Designing a nanobody against a plasmid-related protein

A tryptophan, one residue from the end of the target chain, offers a broad aromatic surface in a loop beside a group of strands. The target is a plasmid-related protein, possibly a single domain of it, and the binder is a nanobody. All structures and binding outcomes here were predicted by computation, not measured in experiments.

Target sequence: MRKKDHKMALRYDALQDYCDDPARTGDVQVILYAHYWKGFALAVLDGTTEHPVMDDKGRPYRFRTVEMALAELANISYLSDRIIIDRRMWWP

Starting nanobody: QLQLVESGGGLVQAGGSLRLSCTASGSTAIMGWFRQGPGKEREFVAVIYLSDGSTYYVDSVKGRFTISRDNAKNTLYLQMNSLKSEDTAVYYCAAAESDFSSENYWGKGTRVTVSS

Predicted complex (target, then binder):
Amino acid sequence: MRKKDHKMALRYDALQDYCDDPARTGDVQVILYAHYWKGFALAVLDGTTEHPVMDDKGRPYRFRTVEMALAELANISYLSDRIIIDRRMWWP
Amino acid sequence: QLQLVESGGGLVQAGGSLRLSCTASGSTAIMGWFRQGPGKEREFVAVIYLSDGSTYYVDSVKGRFTISRDNAKNTLYLQMNSLKSEDTAVYYCAAAESDFSSENYWGKGTRVTVSS
Repeated sequence: MRKKDHKMALRYDALQDYCDDPARTGDVQVILYAHYWKGFALAVLDGTTEHPVMDDKGRPYRFRTVEMALAELANISYLSDRIIIDRRMWWP
Repeated sequence: QLQLVESGGGLVQAGGSLRLSCTASGSTAIMGWFRQGPGKEREFVAVIYLSDGSTYYVDSVKGRFTISRDNAKNTLYLQMNSLKSEDTAVYYCAAAESDFSSENYWGKGTRVTVSS
């Protein structure tokens, strides 16, 4: 079974500061976990370490649509221009 | 390894009701029901997101089927009312352990037959 190395979850309002860390040597990748009818849960990946992103109530930070994700994430510097969509839970 | 065991299937007359159960052996964040009718592809029926309790259904079962969860028993239910012959299928329970997991798990299914 393949495991991802998960670190502590990030709050969405701290994501910009995380991405701005000058010690970072590359852009932070975005993963959107597609959940049927619910939307897209946000995580970020730096190297092999994945951080779930949470809202202010400690729930998964979600976008209703990919378009909304692109619009909101455009405000965050140093995110990779390529976004991974994991659709394995987008049940037909 | 998360295991899912369905029960509650059987033979029922059209217009009748049946309740399916699915017990999970561990933590789940997302649970749902799928079904596969004779000669058909497997199709989505209903899902519940445990983070906030929200539920979603395929249009053909809205108003007739209700998905719910008993968190204390780690058990998912599907209450099926006003059953029709087209609801005849093997019903599968599905789950993910996390909102951020690439893995999902399936039960072996429980058969529902709706006679006219």

Numbering is sequential along each chain, and residues belong to the nanobody unless assigned to the target. At the start, that tryptophan, target W91, lay against I30, F34, F44, V47 and A94. The CDR2 region met target H35, W37 and K38, while CDR3 reached both the strands and the loop carrying target R88 and M89. Each mutant was made from and compared with the best design so far, called the reference.

1. S101L, in CDR3, ranked far worse than the starting design. The serine had only grazed target Y33 and M89, yet with leucine the nanobody could not be placed reliably. Such light contacts do not explain the drop, though the loop may have lacked room for a larger side chain.

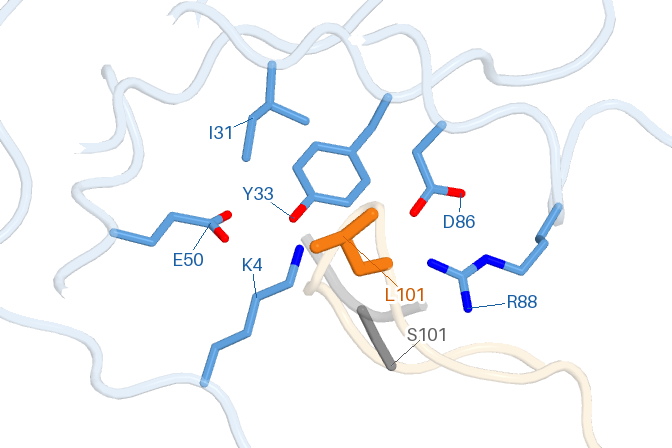
S101L laid onto the earlier pose near target Y33, D86 and R88, with the old side chain gray, the new one orange and target residues blue. Throughout, dashed lines are the polar contacts of just the one model drawn; the text goes by what most predictions agree on, which may be fewer bonds.

2. Y49I/D99E/S102L also ranked far worse, with no dependable pose. In the reference, Y49 rested against target H35 and K38, and D99 made a backbone hydrogen bond to target H35 and a salt bridge with target R62. S102 hardly touched the target. No one change could be singled out as the cause.

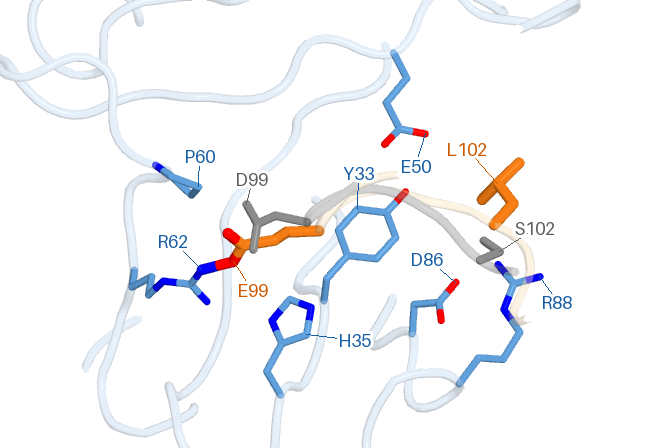
D99E and S102L with target H35, R62, D86 and R88.

3. With I30V/Y56P/F100L, the ranking was far worse, and no convincing complex emerged. I30 had touched target H35, M89 and W91, Y56 had met target W37, and F100 had covered target Y33, A41, P52, M54 and P60. Smaller side chains may have thinned all these patches, and proline may also have distorted the backbone.

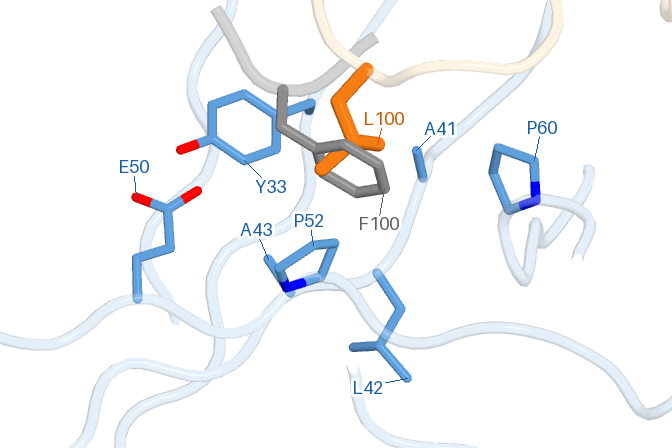
F100L among target Y33, A41, P52 and P60.

4. Y56L ranked worse. Leucine kept the contact with target W37 and added one with target Y36, so no partner was lost. A flat aromatic ring may simply have suited the neighboring tryptophan better than a branched aliphatic chain.

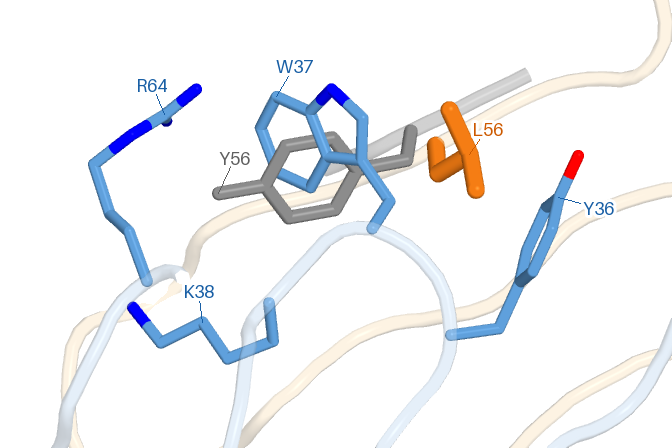
Y56L beside target Y36, W37 and K38.

5. The CDR1 change I30H ranked about level with the reference and was not kept. Histidine retained target W91 but gave up target H35 and M89. Elsewhere, Y49 gained a hydrogen bond to target H35 and N104 engaged target W91, which may have offset the loss.

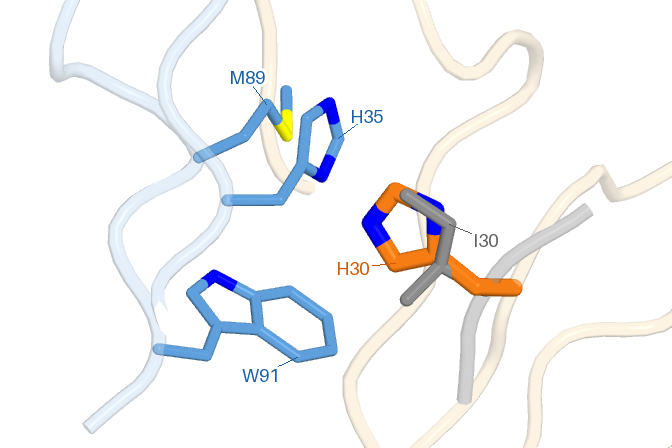
I30H with target H35, M89 and W91.

6. A96D ranked far worse and left the binding pose uncertain. The alanine, near the start of CDR3, had sat against target M89. Putting a carboxylate beside that nonpolar side chain probably meant stripping water from a charge without giving it a partner.

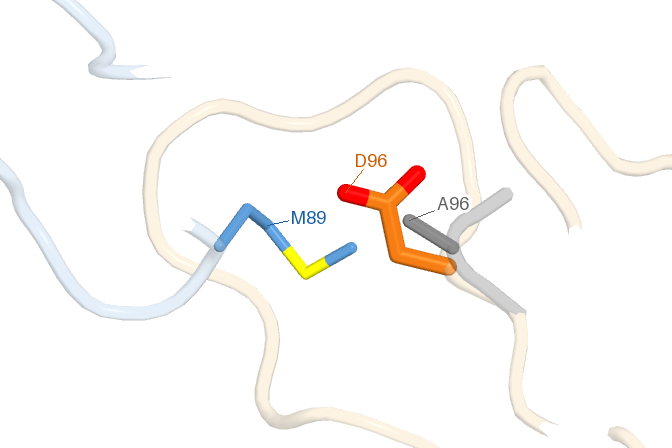
A96D laid onto the earlier pose beside target M89.

7. N104L ranked better and became the reference. Asparagine had touched target M89 and hydrogen-bonded to the backbone of target R88. Leucine gave up that bond but lay against both target M89 and W91, suggesting that nonpolar cover was worth more here. Other contacts shifted too, including a new hydrogen bond from Y49 to target H35.

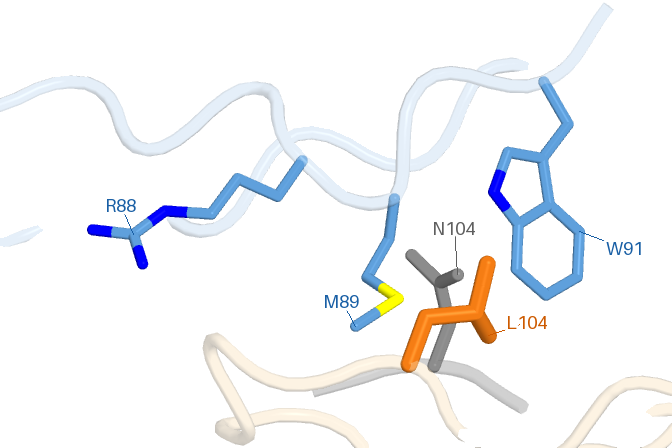
N104L with target R88, M89 and W91.

8. At the same position, L104F ranked better again and was carried forward. The partners remained target M89 and W91, but an aromatic ring plausibly fitted the methionine sulfur and tryptophan ring more fully. S102 also gained hydrogen bonds to target D86 and R88, while F100 lost its backbone hydrogen bond to target Y33.

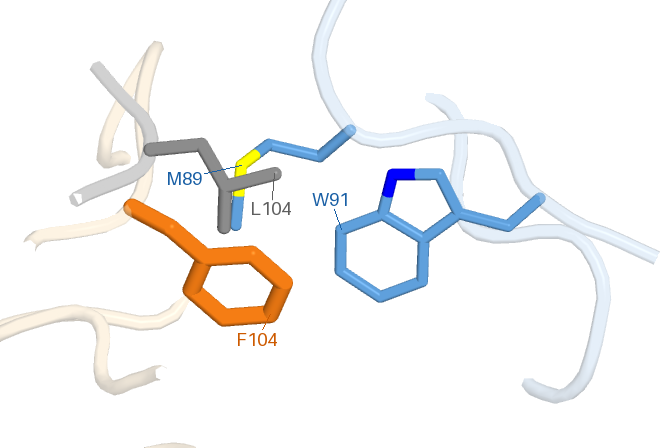
L104F with target M89 and W91.

9. D99E, made alone, ranked worse. Glutamate preserved the backbone hydrogen bond to target H35 and the salt bridge with target R62, but leaned on target H35 instead of target P60. With the charge unchanged, the extra side-chain length was the likely cost.

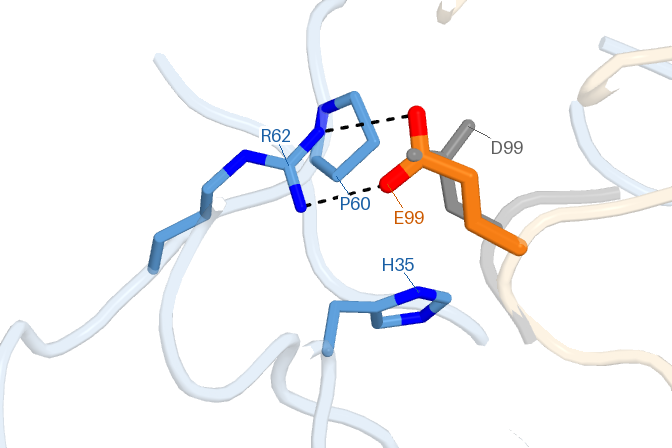
D99E with target H35, P60 and R62.

10. The mutant Y49T/A96S/D99W ranked worse, and its pose shifted. T49 hydrogen-bonded to target W37 in place of tyrosine's contacts with target H35 and K38, while S96 stayed at the fringe of target M89. W99 spread across target H35, W37, K38, P60 and R62 but could form no salt bridge. The wider contact apparently did not repay the combined losses.

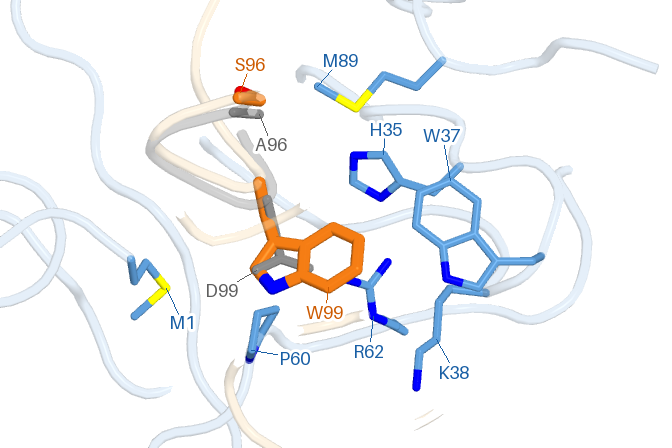
D99W and A96S with target H35, W37, R62 and M89.

11. Y49S/S102I/E103R ranked far worse, and no trustworthy pose was found. The changes removed the ring that met target H35 and K38, removed the hydroxyl beside target D86 and R88, and reversed a charge near target M89. Any of these could have contributed.

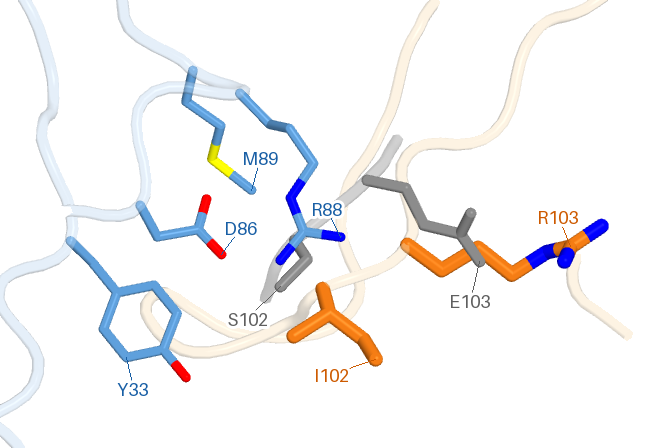
S102I and E103R near target D86, R88 and M89.

12. A worse ranking followed D99I. Isoleucine kept the backbone hydrogen bond to target H35, which needs no particular side chain, and touched target H35 and P60. The salt bridge with target R62 was gone. Together with D99E, this suggested that the position needed both negative charge and a short reach.

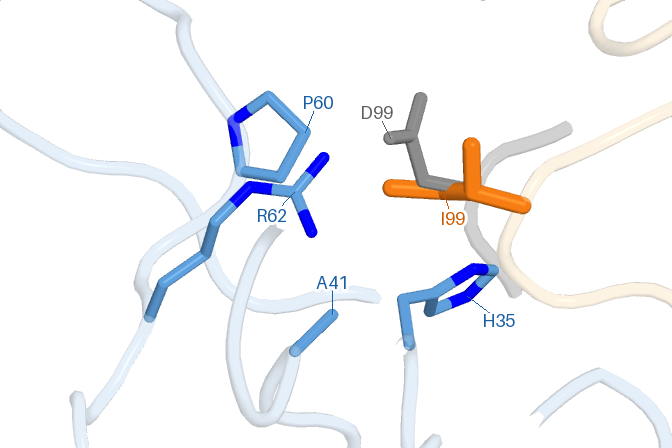
D99I with target H35, P60 and R62.

13. S51D/E103F/F104A ranked better, and all three changes entered the reference. A104 made no lasting contact, but F103 took over target M89 and W91, where glutamate had only brushed the methionine. D51, like the serine before it, hardly reached target R59 and P60, and S102 lost its hydrogen bonds to the target. The ring may have been better placed at 103, though no mutant isolated that effect.

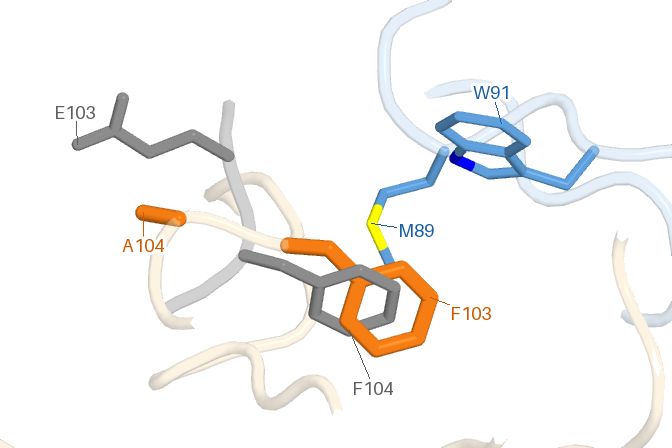
E103F and F104A with target M89 and W91.

14. Against this reference, D99E/S102I/F103Y ranked worse. E99 again kept its salt bridge while leaving target P60, and I102 touched target R88 as serine had. Y103 lost target W91 and only skimmed target M89. Its hydroxyl may have been unwelcome, but D99E had already ranked worse alone, so tyrosine's share was unclear.

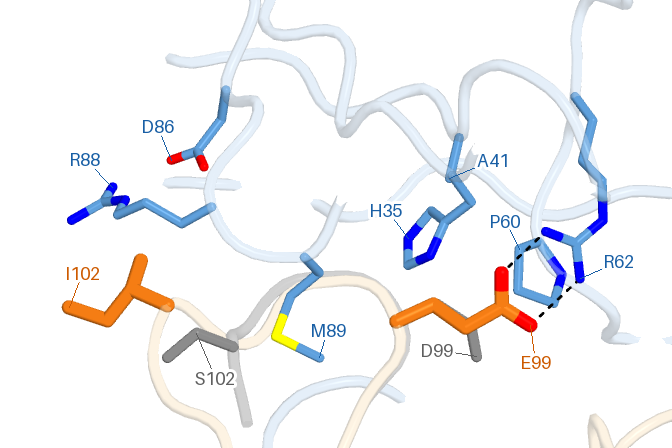
D99E and S102I with target H35, P60, R62 and R88.

15. In CDR2, D52I ranked worse. Aspartate had formed a salt bridge with target K38, whereas isoleucine made only glancing contact with target K38 and R59. With no other contacts altered, the lost charge pair was the simplest explanation.

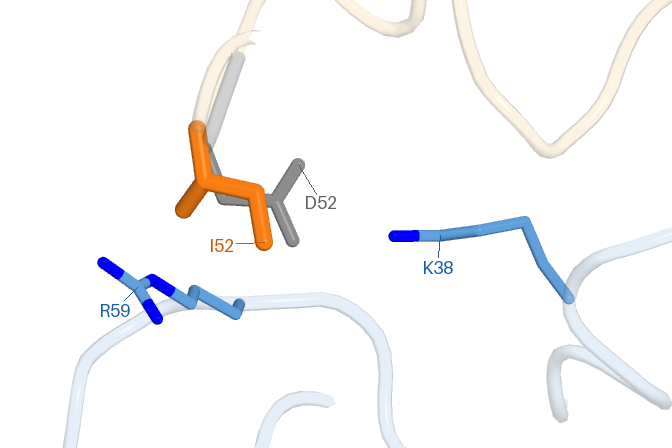
D52I near target K38 and R59.

16. D51M/A96I/S101I ranked far worse. M51 gained contact with target P60 and I96 with target M89 and W91, while I101 remained peripheral. However, F44 lost target W91, and Y49 lost its hydrogen bond to target H35. Added bulk may have disturbed the fit, consistent with the earlier single changes at 96 and 101.

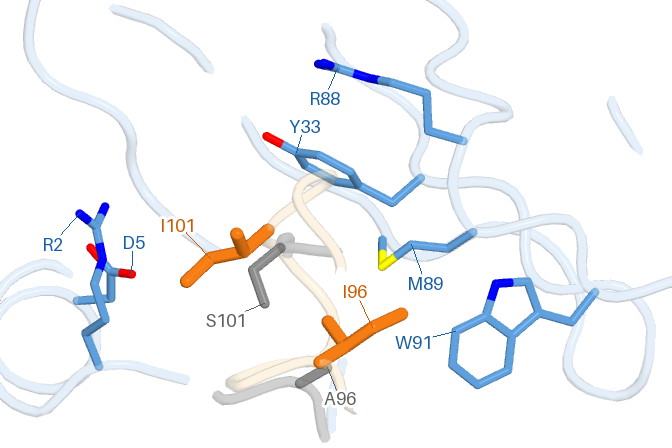
S101I and A96I with target R2, M89 and W91.

17. For Y49V/S101R/F103N, the ranking was far worse and the placement unresolved. The mutant lacked both the ring that met target H35 and K38 and the ring that covered target M89 and W91. It also put a long, positive side chain near target R88. These possible costs could not be separated.

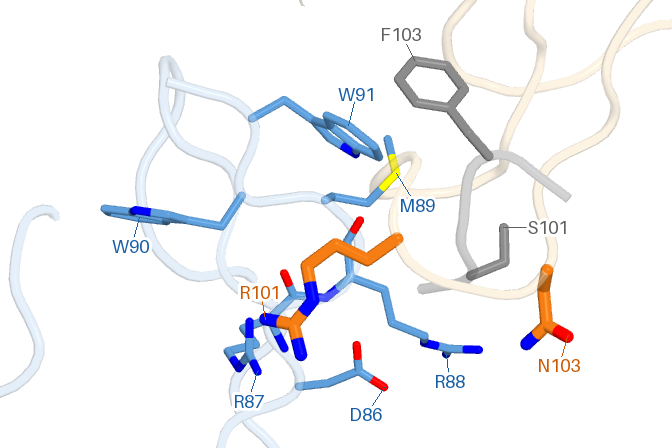
S101R and F103N laid onto the earlier pose near target R88, M89 and W91.

18. F100I ranked worse. Phenylalanine had spanned target Y33, A41, A43, P52, M54 and P60. Isoleucine lost target A41, M54 and P60 and picked up target E50, so it probably filled this largely nonpolar patch less well. A new salt bridge between D51 and target R62 did not make up the difference.

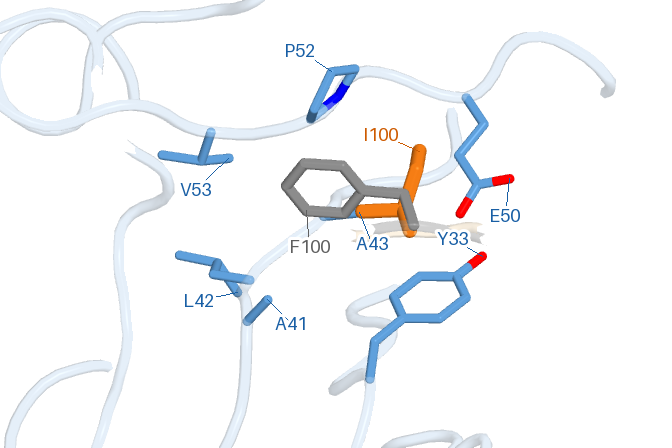
F100I among target Y33, A41, A43, E50 and P52.

19. S102P left the ranking essentially unchanged, and the reference stood. Proline rested against target R88 just as serine had, suggesting that the hydroxyl was dispensable in this design and that the loop tolerated a more rigid backbone here.

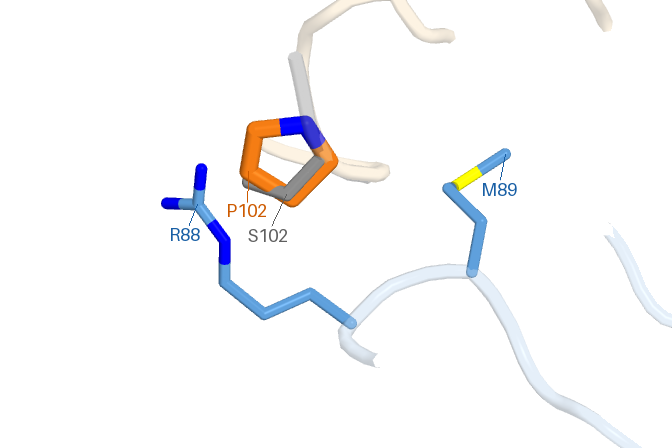
S102P beside target R88 and M89.

The best design was mutant 13, which differed from the starting nanobody by S51D/E103F/N104A. It ranked far better than the start, and its interface was predicted with confidence.

Final nanobody: QLQLVESGGGLVQAGGSLRLSCTASGSTAIMGWFRQGPGKEREFVAVIYLDDGSTYYVDSVKGRFTISRDNAKNTLYLQMNSLKSEDTAVYYCAAAESDFSSFAYWGKGTRVTVSS

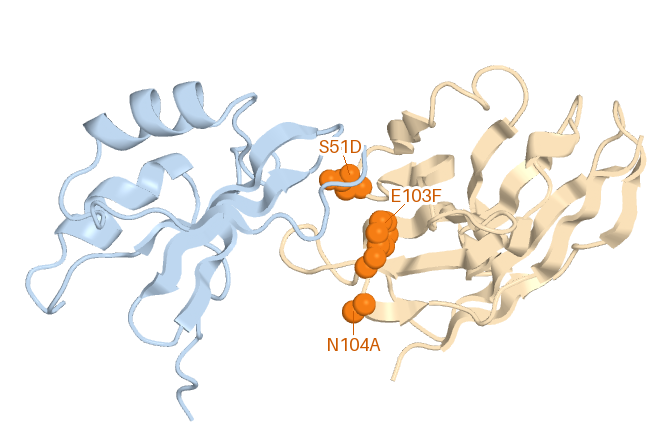
The whole final complex, with the target pale blue, the nanobody pale orange and the side chains of S51D/E103F/N104A as orange spheres.

The predictions favored a binder that covers two nonpolar patches with aromatic rings. One is F100, on the surface around target Y33, A41 and P52. The other is a phenylalanine against target M89 and W91, at 103 in the best design and also useful at 104, with framework F34 and F44 flanking the tryptophan. Around these, the favored design paired D99 with target R62 and D52 with target K38, and kept Y56 against target W37. It also retained Y49 against target H35, although that tyrosine was only ever replaced alongside other changes.

The predictions disfavored lengthening or neutralizing D99, removing the charge of D52, and trading the rings at 56 and 100 for aliphatic chains. They also argued for keeping 96 and 101 small and uncharged, whereas histidine at 30 and proline at 102 were tolerated. For predicted affinity, matching shape and charge to each patch appeared to matter more than adding contacts.